Substitutions in a nanobody against a GyrI-like domain-containing protein

The target is a GyrI-like domain-containing protein from Miniimonas.

Target sequence: MPETVPSHDPPRTAAQRGRPMTLEIPEEPRRTVAWVTLEEVPTAVVRYEGATMATVGQAFDGAFPAVMQALEQAGLTFDVPALAVYHGDPQATFDLEVGCTLREPLPEEVTVGELVVRPSHLAAGEYATLSHLGSYDGLGASWQTLVEDVRGGGAETEPRWLEVYVSDPTSTAPEDLRTDLFVQVVVTDTV

Starting nanobody, numbered sequentially: QVQLQESGGGLVQAGGSLRLSCAASGTTLEFRLVGWYRQAPGKEREFVATIFFLGITDYADSVKGRFTISRDNAKNTVYLQMNSLKPEDTAVYYCAVSDNYRSTKEEDFAYWGQGTQVTVSS

All structures and binding outcomes here are predictions, with no affinity measurements behind them.

Trial 1 makes R32→N in CDR1 and L54→P in CDR2, and computed binding goes up. Binder R32 has no stable target contact, while N32 grazes target G140. P54 lies against target Y86 and W161, as the leucine does, and binder R102 loses contact with target Y165. Proline may stiffen the loop while preserving its nonpolar contact, but neither substitution is tested alone. This variant becomes the current lead.

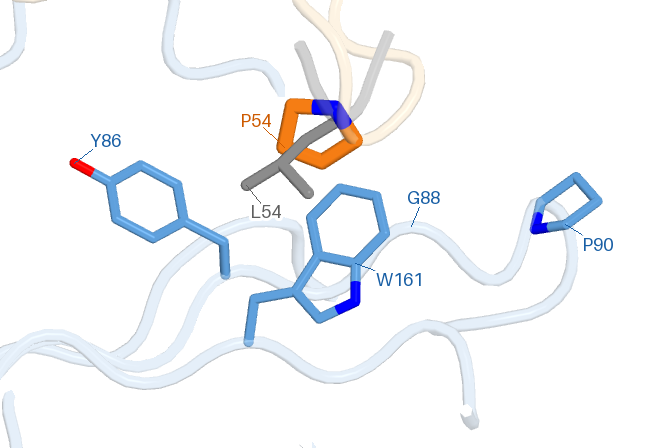
Binder L54→P beside target Y86 and W161, with the old side chain gray, the new one orange and target residues blue. These views use one predicted model apiece and draw its polar contacts as dashes; a bond that most other predictions lack is treated as absent in the text.

Trial 2 combines F31→Y in CDR1 with F53→Y in CDR2, and computed binding goes down sharply. In the current lead, binder F31 rests on target G140, W143, Q144 and V147, and binder F53 on target W143 and W161. The variant cannot be placed reliably. An added hydroxyl may be hard to bury at either site.

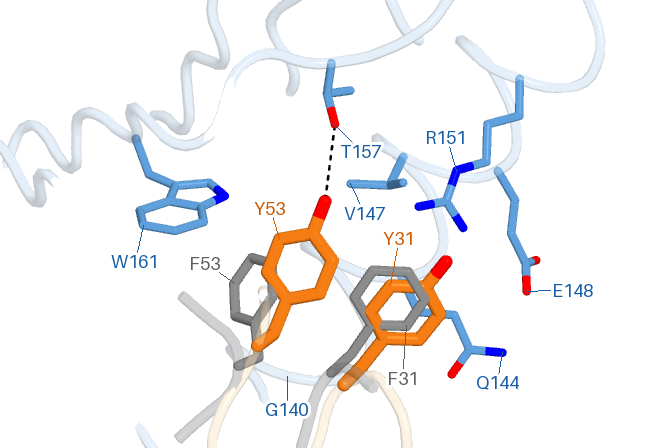
Binder F31→Y and F53→Y near target Q144, V147 and W161.

Trial 3 pairs F53→Y with R102→G in CDR3. Computed binding again goes down steeply, leaving no dependable pose. Binder R102 ordinarily forms a salt bridge with target E163 and contacts target F60, Y136 and L139. Glycine can supply neither that charge nor that bulk, although the tyrosine could also be responsible.

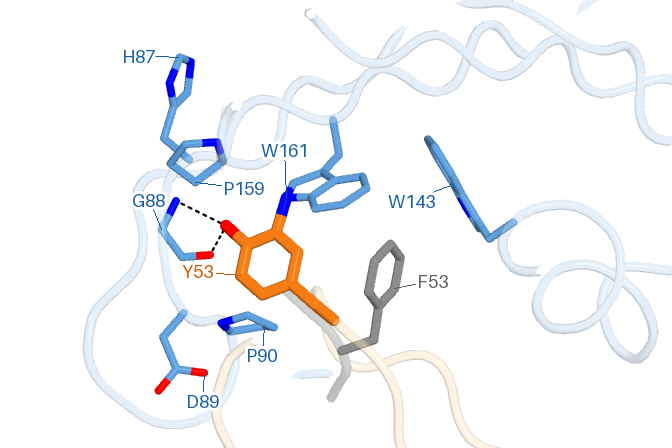
Binder F53→Y near target W143, P159 and W161.

With F31→D and the CDR2 substitution I56→T in trial 4, computed binding goes down by a large margin. Aspartate brings a charge to a site that covers target W143 and V147, and threonine is smaller and more polar than binder I56, which meets target A51 and Y86. Either could weaken nonpolar packing, but the variant's position is too uncertain to tell.

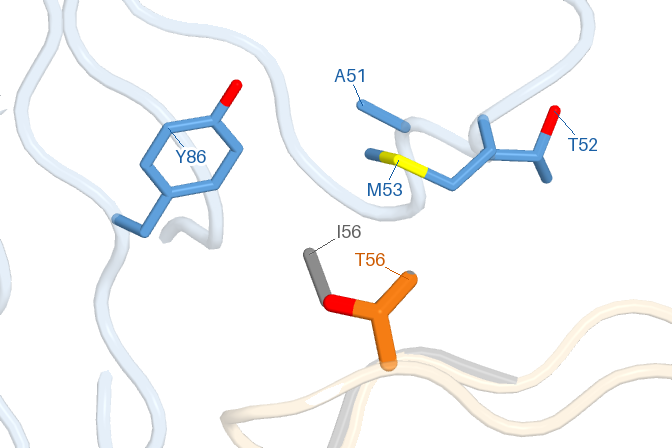
Binder I56→T near target A51 and Y86, with the variant laid onto the current lead's pose.

Trial 5 tests I56→L alone, and computed binding is essentially unchanged. The leucine keeps target Y86 and trades target A51 for D95, suggesting some freedom in the shape of this hydrophobic side chain. The current lead keeps I56.

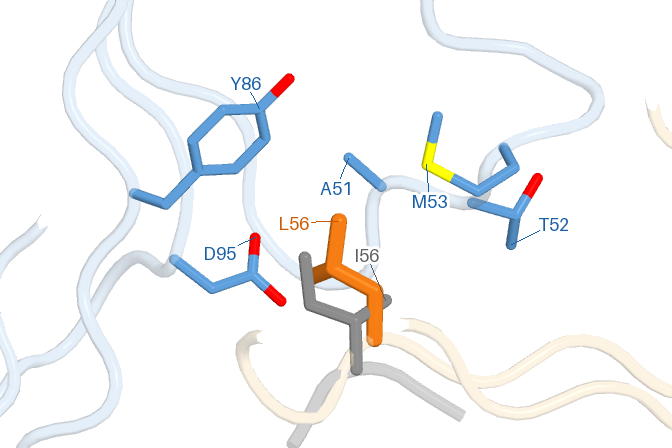
Binder I56→L among target A51, Y86 and D95.

In trial 6, F31→I accompanies Y101→M in CDR3, and computed binding goes far down. Binder Y101 lies against target M53, L139, W143 and E163, hydrogen bonding to the last two. Methionine lacks its ring and hydroxyl, while isoleucine removes the flat face at binder position 31. No credible pose emerges to separate these effects.

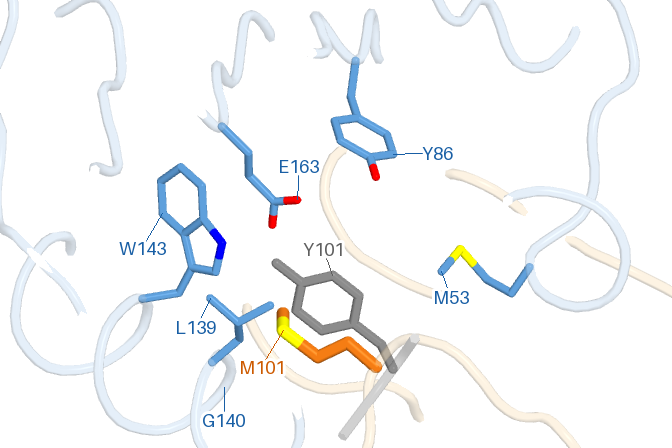
Binder Y101→M near target M53, L139, W143 and E163.

Trial 7 introduces F31→W and R102→V. Computed binding goes down heavily, and the binder's placement is unresolved. Tryptophan may be too large for the site beside target G140 and W143, and valine cannot reproduce the salt bridge to target E163.

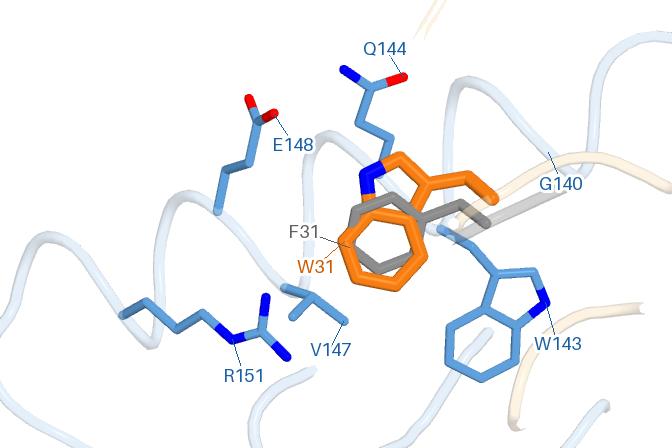
Binder F31→W near target G140, W143, Q144 and V147.

Trial 8 makes only E30→D in CDR1, and computed binding goes down sharply. Binder E30 forms a salt bridge with target R151. Aspartate keeps the charge but is a methylene shorter, so reach may matter, though the variant gives no trustworthy pose to confirm this.

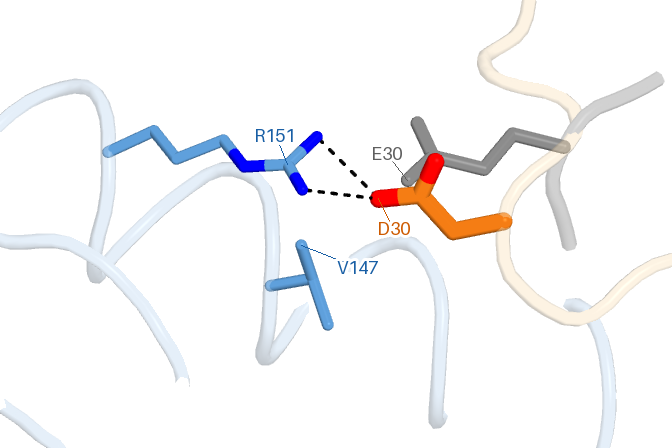
Binder E30→D near target V147 and R151.

F52→Y in CDR2, trial 9, leaves computed binding about level. Binder F52 contacts target M53 and Y86, whereas the tyrosine retains only M53. Binder N100 also loses its hydrogen bond to target D137. The hydroxyl appears tolerated, but it is not carried forward.

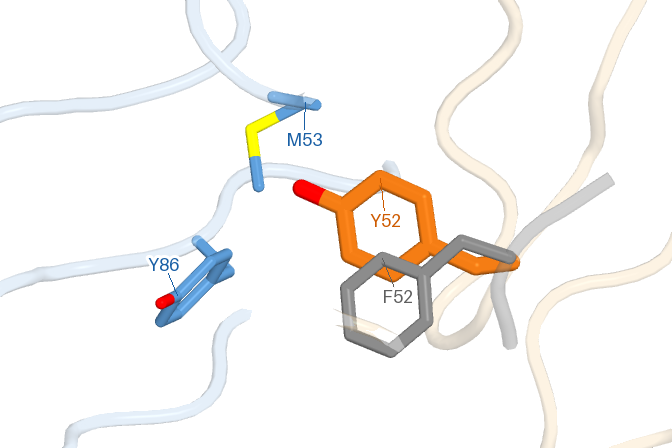
Binder F52→Y beside target M53 and Y86.

Trial 10 makes N100→K in CDR3, and computed binding goes up. Binder N100 touches target Y136 and hydrogen bonds to target D137, while the lysine simply lies against D137. A positive charge may suit this acidic neighbor, although no salt bridge is modelled. Elsewhere, binder Y101 gains a backbone-to-backbone hydrogen bond with D137, and binder D58 settles against target M53, hydrogen bonding to its backbone. Binder P54 loses target W161, and binder R102 loses Y136. The variant becomes the current lead.

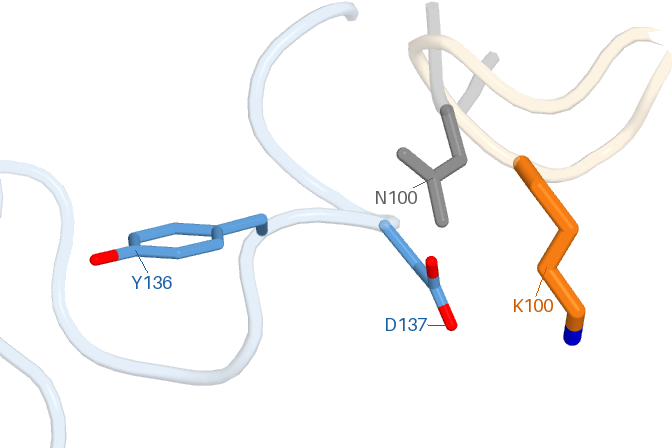
Binder N100→K beside target Y136 and D137.

Trial 11 joins F31→L with D58→M in CDR2, and computed binding goes down steeply, without a reliable pose. Leucine is hydrophobic but lacks the ring that covers the target helix around W143. Methionine removes the carboxylate of binder D58, a residue that contacts target T52 and hydrogen bonds to the backbone of target M53. Either loss could contribute.

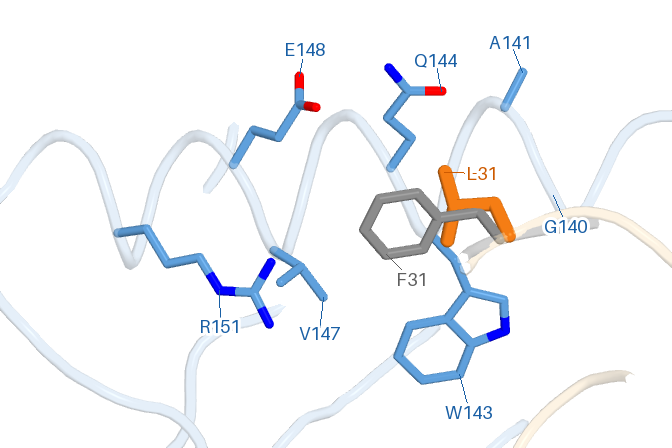
Binder F31→L near target W143, Q144 and V147, with the variant laid onto the current lead's pose.

Computed binding holds roughly steady in trial 12, with F52→V and I56→L. Binder V52 keeps target M53 but loses Y86, and binder L56 keeps Y86 while exchanging target A51, T52 and M53 for F94. Binder F53 gains target V147, and binder P54 shifts from Y86 to W161. Binder F31 leaves target G140, and binder T28 loses its hydrogen bond to target Q144. These changes may offset one another, and neither substitution is kept.

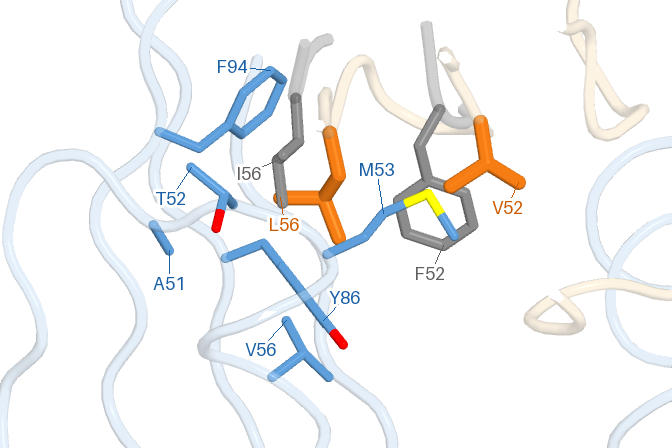
Binder F52→V and I56→L near target M53, Y86 and F94.

Trial 13 tests F52→I, and computed binding goes down. The isoleucine keeps target M53 and loses Y86. Binder F31, F53 and P54 shift as in trial 12, and binder I56 loses target A51. Tyrosine and valine also give up Y86 with no clear penalty, so the contacts do not explain this decline. F52 stays.

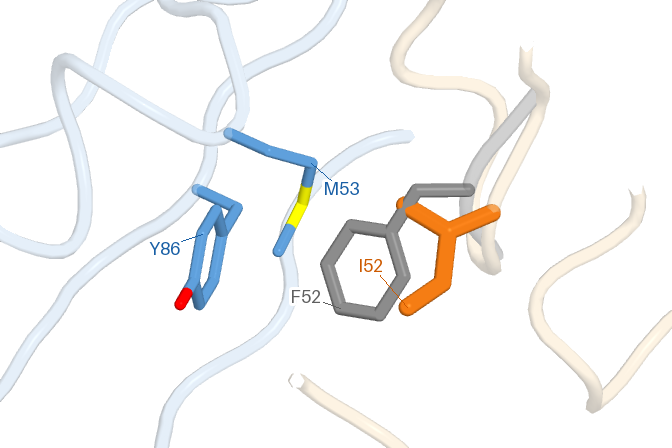
Binder F52→I beside target M53 and Y86.

Trial 14 makes L33→P in CDR1 and D99→E in CDR3, and computed binding goes up. Binder position 33 has no lasting target contact with either residue, and position 99 only brushes target D137 before and after. Binder P54 regains target W161, and binder Y101 adds packing against target E163. Meanwhile, binder D58 loses its hydrogen bond to the target M53 backbone, and binder R102 loses its salt bridge to E163. The benefit may come indirectly through loop shape, and cannot be assigned to either substitution. Both enter the current lead.

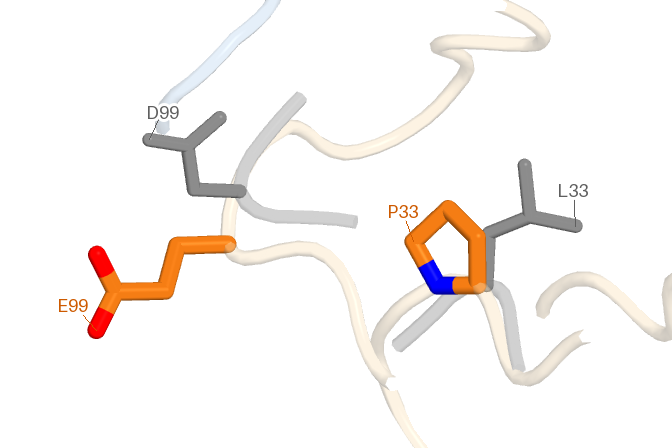
Binder L33→P and D99→E, with no target residue close enough to be drawn.

Under P54→L and R102→F in trial 15, computed binding goes down. Binder L54 meets target Y86 and W161 just as the proline does. Binder R102 contacts target M53 and hydrogen bonds to Y86, whereas F102 keeps M53 and adds target Y136 and L139 but cannot form that bond. Binder D58 recovers its hydrogen bond to the M53 backbone. Losing the arginine's polar group or the proline's rigidity may outweigh these gains.

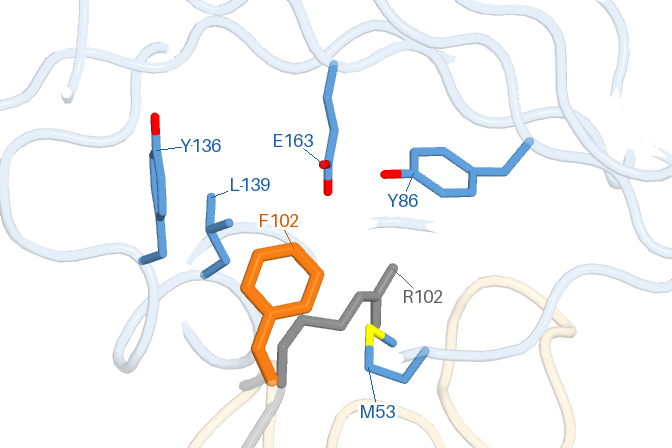
Binder R102→F among target M53, Y86, Y136 and L139.

The best design overall is that of trial 14, carrying R32→N, L33→P, L54→P, D99→E and N100→K. Its predicted binding is far better than that of the start, and its interface is modelled with confidence.

Final nanobody: QVQLQESGGGLVQAGGSLRLSCAASGTTLEFNPVGWYRQAPGKEREFVATIFFPGITDYADSVKGRFTISRDNAKNTVYLQMNSLKPEDTAVYYCAVSEKYRSTKEEDFAYWGQGTQVTVSS

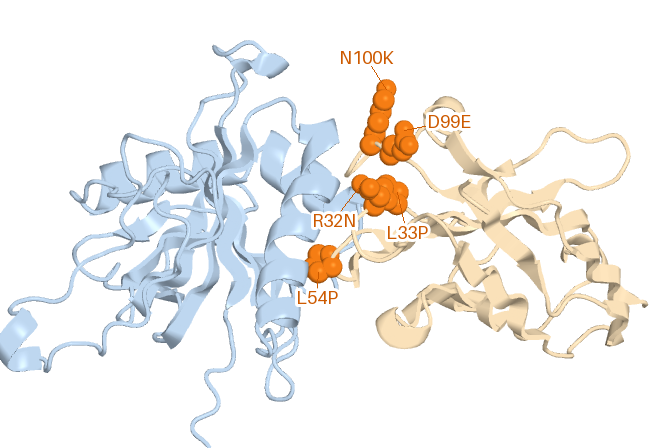
The final complex, with the target pale blue, the binder pale orange and side chains that differ from the start as orange spheres.

For this target, the predictions favor phenylalanines at binder positions 31 and 53, covering target W143, V147 and W161, and a tyrosine at 101 that hydrogen bonds to target W143 and E163. They also favor keeping binder R102, whose partners vary between designs. Every variant altering these residues fares worse, although each carries a second substitution. The evidence from single substitutions supports glutamate at binder position 30, reaching target R151, and lysine at 100, beside target D137. Binder positions 52 and 56 accept some hydrophobic alternatives near target M53 and Y86, and P54, N32, P33 and E99 are favored in the pairs tested. The predictions argue against shortening binder E30, placing isoleucine alone at 52, or changing the size or polarity of the aromatic side chains at 31, 53 and 101.